Engineer: What surface does this nanobody cover on its target, coenzyme PQQ synthesis protein D (PqqD) from Zetaproteobacteria? Both chains are numbered sequentially, without an antibody scheme.

Target: MALNMSDVVRRNPEIVHSDMDGETVMMSVNEGSYYGLNGVGSQIWELLEQEMSVDAICTELLGHFDVEEEQCRSEVLTFLEEMATSNVIEIA

Starting binder: QLQLVESGGGLVQAGGSLRLSCTASGSASFMGWFRQGPGKEREFVAVINVGSGSTYYVDSVKGRFTISRDNAKNTLYLQMNSLKSEDTAVYYCAAIEPGGIRFKYWGKGTRVTVSS

Backbone model:
Amino acid sequence: MALNMSDVVRRNPEIVHSDMDGETVMMSVNEGSYYGLNGVGSQIWELLEQEMSVDAICTELLGHFDVEEEQCRSEVLTFLEEMATSNVIEIA
Amino acid sequence: QLQLVESGGGLVQAGGSLRLSCTASGSASFMGWFRQGPGKEREFVAVINVGSGSTYYVDSVKGRFTISRDNAKNTLYLQMNSLKSEDTAVYYCAAIEPGGIRFKYWGKGTRVTVSS
Repeated sequence: MALNMSDVVRRNPEIVHSDMDGETVMMSVNEGSYYGLNGVGSQIWELLEQEMSVDAICTELLGHFDVEEEQCRSEVLTFLEEMATSNVIEIA
Repeated sequence: QLQLVESGGGLVQAGGSLRLSCTASGSASFMGWFRQGPGKEREFVAVINVGSGSTYYVDSVKGRFTISRDNAKNTLYLQMNSLKSEDTAVYYCAAIEPGGIRFKYWGKGTRVTVSS
């Protein structure tokens, strides 16, 4: 699923999660599927406690991590697209 | 195509111990153990990040179960101590392929029966 910087995303409310010391294990109640997020994916998941635009997510991560802006955008889009494809997040 | 084969299940008395193994045919970013008890839905038990070694457990098994991995043998383990009748289930090994987020690959399971 392709995303743009202006797209607003949110957590799928059917997903339950547990924190794993900086990583996240999640379950879709409706699908009975399980998911695991590494540290960057977990940070994005935490940010999505409220719905946010892709651009806003990138801005938050740049403020907290020592990464280049273009690299941050590319990695965030990749993670969000994977999460959207897996129905872990939704486009609002 | 990642294949997972569990072994080590069996009959054990309450208070006993059992060690499960899961051999993987390829690389995984996460591996974990899940279980399904009689008449119950499948539940998470334990997971390990293959790269970092970080582990996490469902509260009901903390202090009793230990997940670990032998990188050389590409084998995942679950050491189960102080077993209770509530631990009776089919235990499944599952994995996330590198670059993925979904536990997409599942073994056929190994049966553990804890008798009182």

Analyst: It covers target strands bearing M20, E23, V25 and the stretch from G32 to L37, plus a helix carrying E82 and M83. All structures and binding outcomes here are computed, and none is measured.

Engineer: Each round mutates the best binder so far, the parent. First is F30K/I101V. F30 rests on target E23, G36 and L37. I101 lies against target Y35, L37, E82, M83 and S86, and shares a backbone hydrogen bond with G36.

Analyst: Predicted affinity falls, and the model cannot place the binder reliably. Both mutations reduce hydrophobic surface, but their effects cannot be separated.

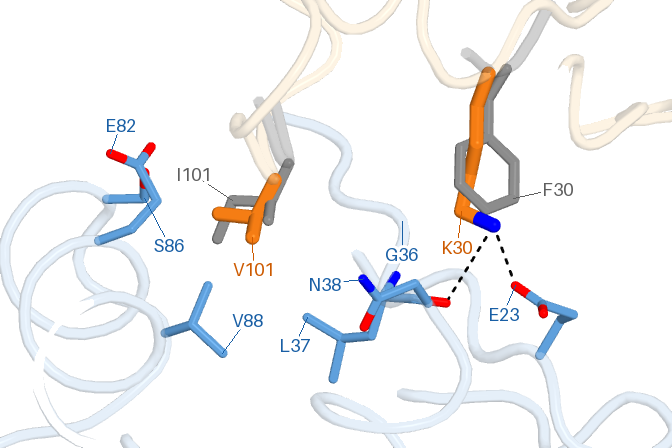
I101V/F30K is shown with old side chains gray, new ones orange and target residues blue, including E23, L37 and E82. Dashes in these pictures mark polar contacts in a single prediction; only those that persist from model to model count as bonds in the text.

Engineer: What about Y56F/I101N? Y56 touches target M20, and I101 spans the target's strand and helix.

Analyst: Predicted binding is reduced. No dependable arrangement emerges, so contacts cannot show whether the missing hydroxyl or the polar asparagine matters.

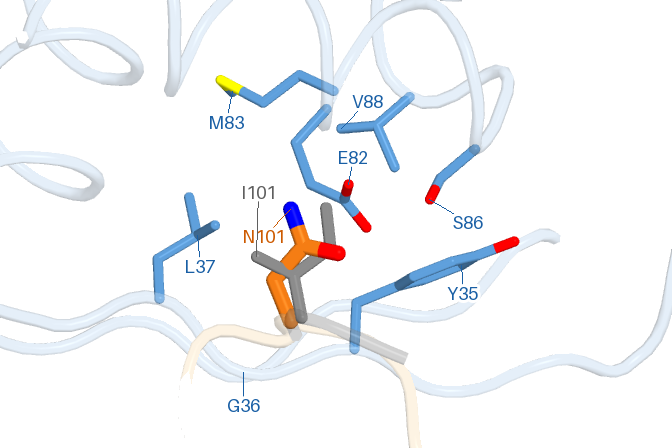
I101N is overlaid on the parent's pose near target Y35, L37 and M83.

Engineer: Next is F30R/G100S/R102L. F30 meets target E23, G100 grazes target E82, and R102 hydrogen-bonds to target S33 while leaning on Y35.

Analyst: That brings a large predicted loss, with the binder's position uncertain. Offering arginine to a nearby glutamate apparently guarantees nothing.

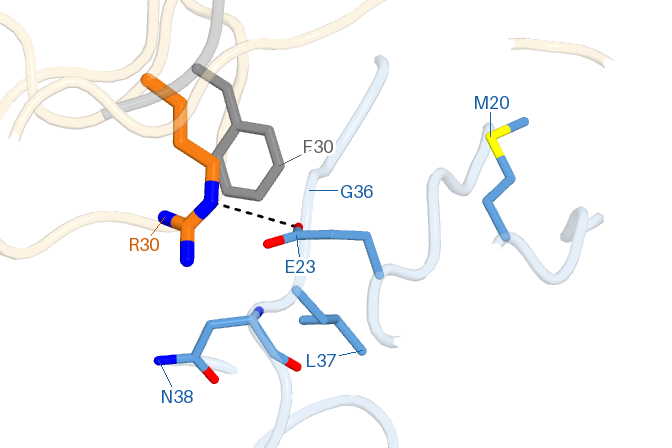
F30R appears with target M20, E23 and L37.

Engineer: And Y56R/I101W, replacing the tyrosine on target M20 and the isoleucine against target L37 and M83?

Analyst: Predicted affinity decreases sharply, and no clear complex forms. Arginine may suit the greasy methionine poorly, or tryptophan may crowd the helix.

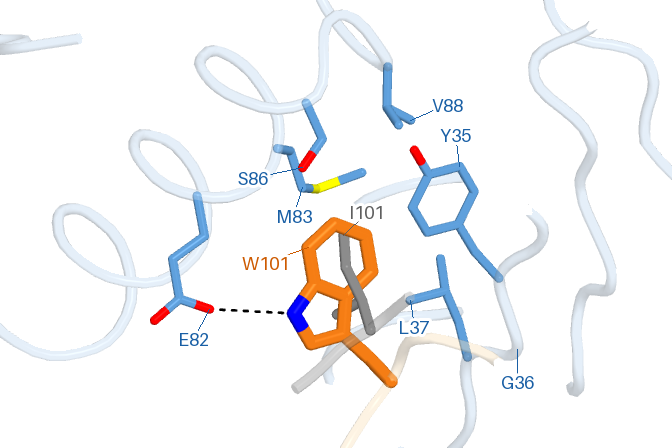
I101W is drawn among target Y35, L37, E82 and M83.

Engineer: How does I101F/R102L fare? It replaces that same isoleucine and the arginine bonded to target S33.

Analyst: It is far less likely to bind, by the model. There is no trustworthy structure, though a rigid ring might fit badly between strand and helix.

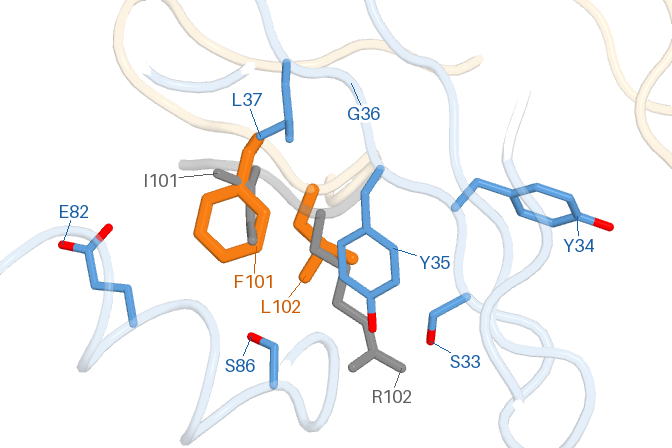
I101F/R102L is shown beside target S33, Y35 and E82.

Engineer: Then I101M/F103V. Both old side chains touch target Y35, and F103 also meets target Y34 through its ring and a backbone hydrogen bond.

Analyst: Predicted binding is greatly reduced, leaving the placement unresolved. Valine may cover the two tyrosines too thinly, although the methionine could contribute.

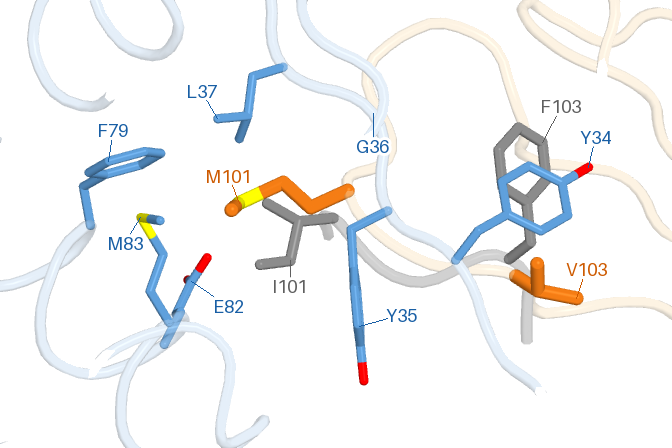
I101M/F103V appears with target Y34, Y35 and M83.

Engineer: What of F30M/N49S/R102L? F30 and N49 both contact target E23, N49 with a hydrogen bond, and R102 engages target S33 and Y35.

Analyst: Predicted affinity rises, and this becomes the parent. M30 reaches target M20 as well as E23 and G36, S49 retains the hydrogen bond, and L102 keeps only target Y35. Binder F44 trades target V25 for packing and a backbone hydrogen bond with Y34, which binder W106 leaves. Flexible methionine may follow this surface better, but no mutation is isolated. R102L also appears in two large predicted losses, so combinations can hide a tolerable mutation.

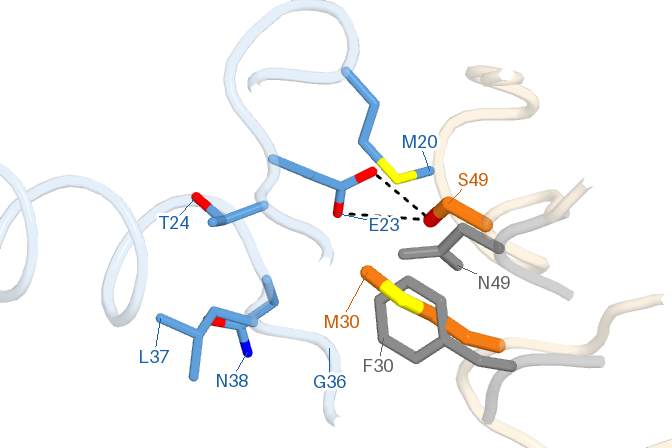
F30M/N49S is drawn against target M20, E23 and G36.

Engineer: On that parent comes G100M/L102E. G100 now just brushes target G36, and L102 lies on target Y35.

Analyst: Predicted binding is improved, and both mutations carry forward. M100 reaches target E82, while E102 stays on target Y35. Binder F44 regains target V25 and loses its backbone bond. The added helix contact may help. Arginine, leucine and glutamate at binder position 102 all touch the tyrosine, probably through their carbon segments.

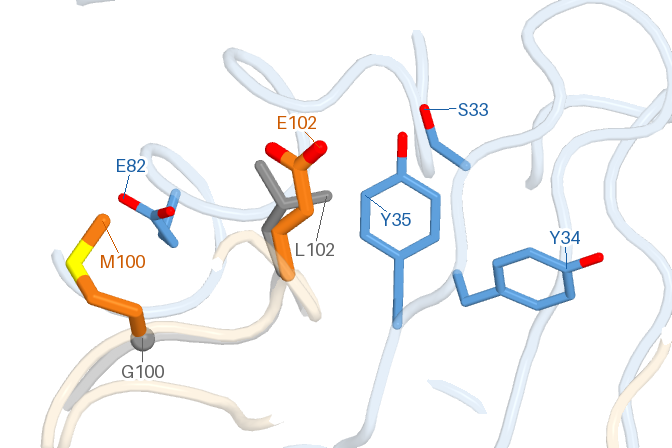
L102E/G100M is shown near target Y35 and E82.

Engineer: And V47T/S49M? V47 sits against target M20 and V25, and S49 hydrogen-bonds to target E23.

Analyst: The predicted loss is large. T47 makes no stable contact, and M49 lies against target N38. Binder M30 loses target M20 and E23, and binder F44 loses target Y34. Putting a hydroxyl on a hydrophobic patch while taking one from the glutamate plausibly mismatches both sites.

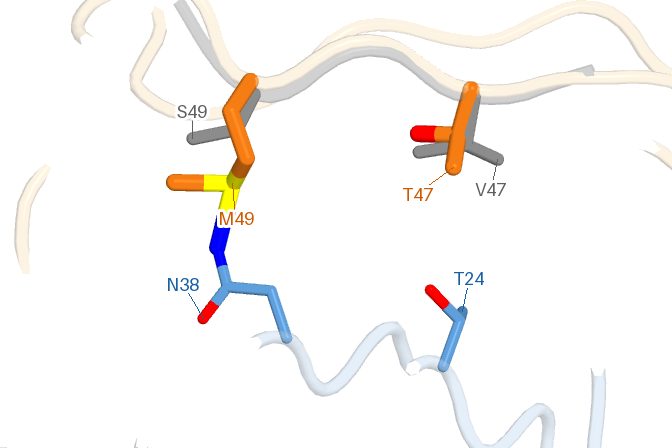
S49M/V47T appears near target T24 and N38, with the parent overlaid on the new pose.

Engineer: Next, I101L/E102F/F103W. All three old residues touch target Y35, with I101 also reaching the helix and F103 target Y34.

Analyst: Predicted affinity falls steeply, with no reliable docking. Reshaping three consecutive side chains may disturb the loop's backbone pairing with the target strand.

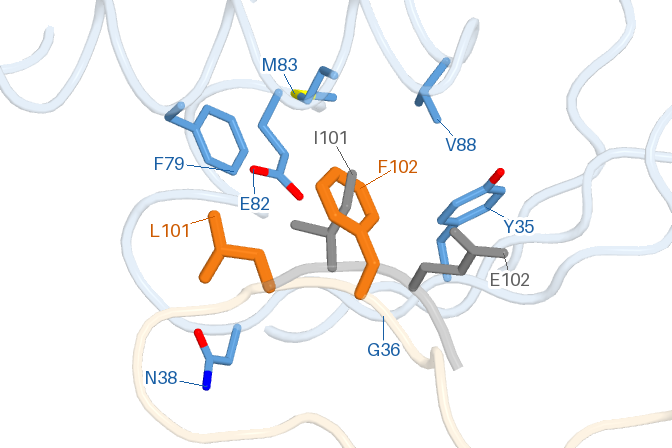
I101L/E102F is drawn with target Y35, G36 and M83.

Engineer: What about M100R/I101S? M100 rests on target E82, while I101 contacts target Y35, L37, E82, M83, S86 and V88 and bonds to G36.

Analyst: This is a predicted gain, giving a new parent. R100 forms a salt bridge with target E82. S101 gives up the isoleucine's packing, but keeps the backbone bond to target G36 and adds a backbone hydrogen bond to E82. Polar pairing with that glutamate seems to outweigh the lost packing, though neither mutation can take the credit alone.

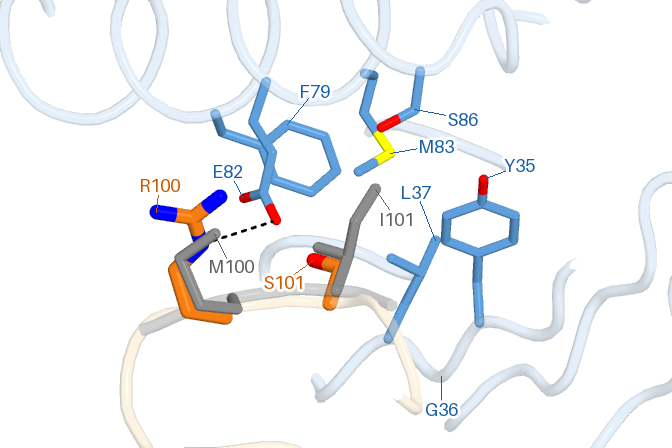
I101S/M100R is shown beside target G36, E82 and M83.

Engineer: Then G51S/S101I? G51 has no lasting target contact, and S101 bonds to target G36 and E82.

Analyst: Predicted affinity decreases greatly. S51 finds no steady partner. I101 recovers its packing but lacks the hydrogen bond to target E82, and binder R42 and F44 lose some strand packing. With R100 present, serine may suit the loop better, or replacing G51 may strain the binder's backbone.

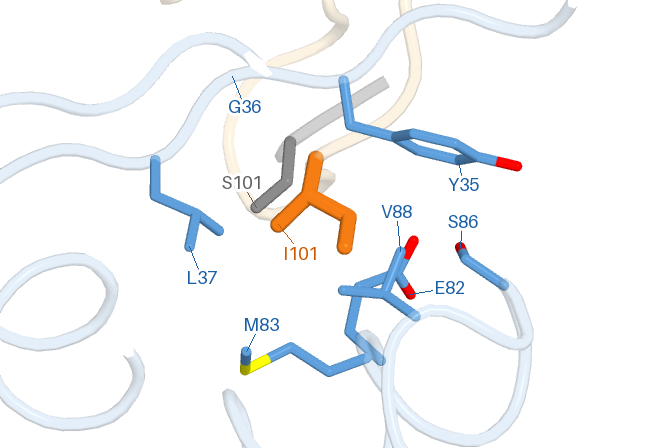
S101I appears among target Y35, L37, E82 and V88.

Engineer: How about S49P/S101G, changing the serine bonded to target E23 and the one bonded to target G36 and E82?

Analyst: By the model, it is much less likely to bind, and its position is unsettled. Proline removes a hydrogen-bond donor and glycine may loosen the loop, so either could be responsible.

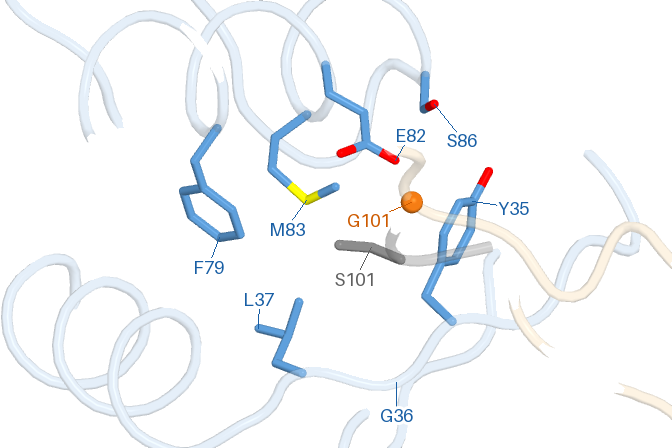
S101G is overlaid on the parent's pose near target G36 and E82.

Engineer: Next is S52T/I96V/S101R. S52 hydrogen-bonds to target E23, I96 touches target G36, and S101 links target G36 and E82.

Analyst: A large predicted loss follows, without a credible complex. Arginine may be too long here, but even the two conservative swaps could matter.

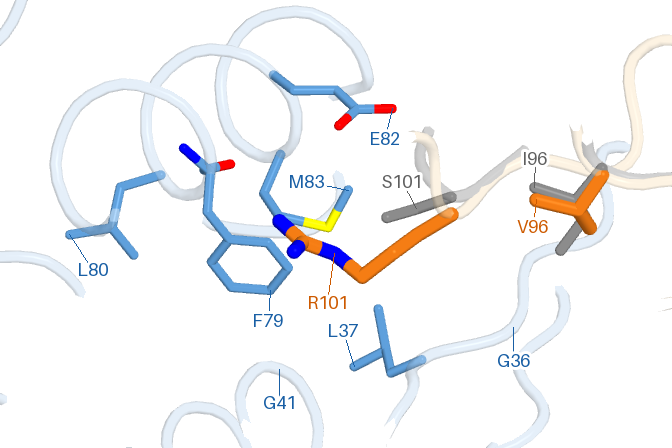
S101R/I96V is superimposed on the parent's pose beside target G36, F79 and E82.

Engineer: And S49G/Y56H/S101R? The serines bond to target E23, G36 and E82, while Y56 now covers target S18, M20 and V25.

Analyst: Predicted binding is sharply reduced, and the contacts are too uncertain to read. S101R again falls under suspicion, but so do the lost serine hydroxyl at position 49 and the smaller ring.

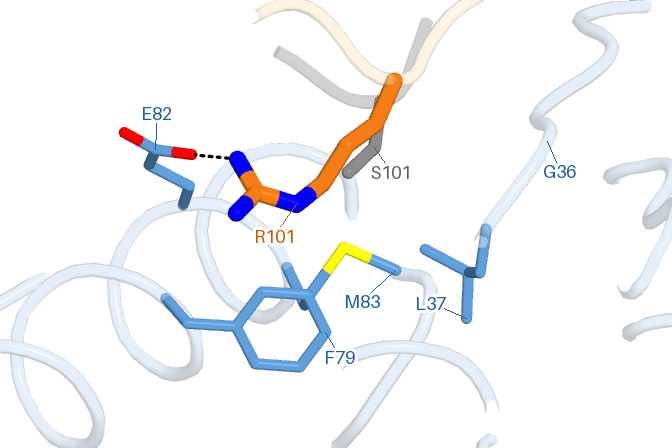
S101R is drawn near target L37, F79 and E82.

Engineer: What does S49A/S54G do? S49 bonds to target E23, and S54 touches target M20.

Analyst: Predicted affinity falls a long way, and the binder finds no convincing seat. Alanine cannot make serine's side-chain hydrogen bond, which fits a need for a donor here, though the glycine may also destabilize the loop.

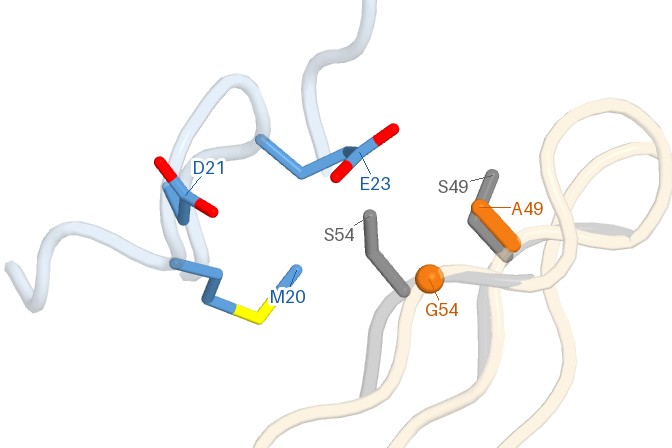
S49A/S54G appears with target M20, D21 and E23.

Engineer: Then S49I/Y56A, replacing that partner of target E23 and the ring over target S18, M20 and V25?

Analyst: Predicted affinity decreases. I49 meets target N38, and A56 keeps only target M20. Binder M30 leaves target M20, E23 and L37 and picks up N38, while binder F44 and F103 gain target M20 and M26, respectively. The resemblance to the S49M variant suggests that the bond to target E23 helps align the binder.

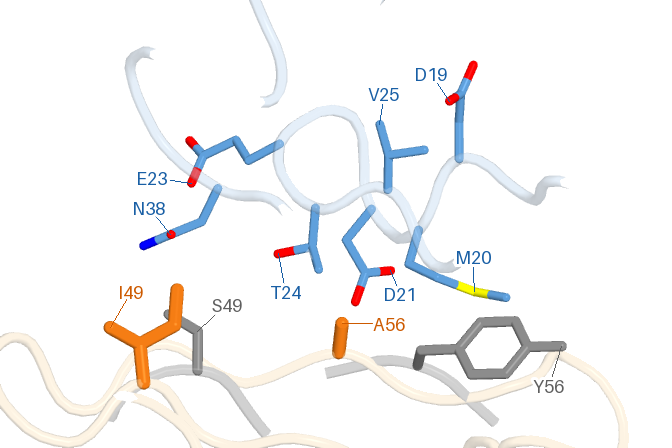
Y56A/S49I is shown against target M20, E23, V25 and N38.

Engineer: And V47L/I96L? V47 contacts target M20 and V25, and I96 rests on target G36.

Analyst: The model finds this far less likely to bind and gives no firm placement. Both positions stay hydrophobic, so size or branching probably matters.

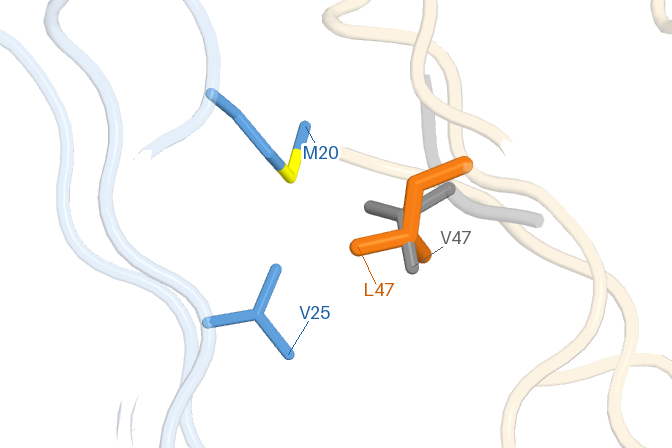
V47L is drawn beside target M20 and V25.

Engineer: Which design comes out best overall?

Analyst: The parent carrying F30M/N49S/G100R/I101S/R102E. Its predicted binding is greatly improved over the start, and its interface is modelled with confidence.

Final binder: QLQLVESGGGLVQAGGSLRLSCTASGSASMMGWFRQGPGKEREFVAVISVGSGSTYYVDSVKGRFTISRDNAKNTLYLQMNSLKSEDTAVYYCAAIEPGRSEFKYWGKGTRVTVSS

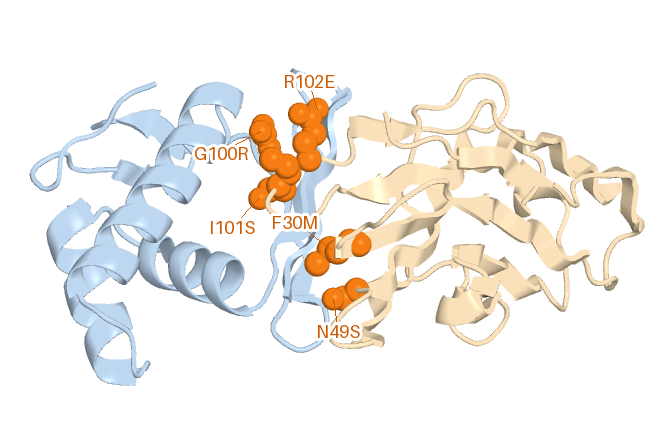
The whole final complex shows the target in pale blue and the binder in pale orange, with side chains that differ from the start as orange spheres.

Engineer: So what does this target want from a binder?

Analyst: The predictions favor polar partners for its two glutamates: small hydrogen-bond donors, binder S49 and S52, for target E23, and positive R100 with small S101 on the binder for target E82. They also favor fitted hydrophobic cover, with binder M30, F44, V47 and Y56 over the patch around target M20 and V25.

Binder S101 and F103 pair their backbones with target G36 and Y34, supported by hydrogen bonds from binder R42. The binder's aromatic F34, F44, F103 and W106 gather around target Y34, while binder I96 covers target G36 and position 102 accepts varied chemistry against target Y35.

The predictions disfavor removing the donor at binder position 49, putting aromatics or arginine at 101, and replacing V47, Y56, I96 or F103, even with similar residues. Every round combines mutations, so these preferences at single positions remain inferences.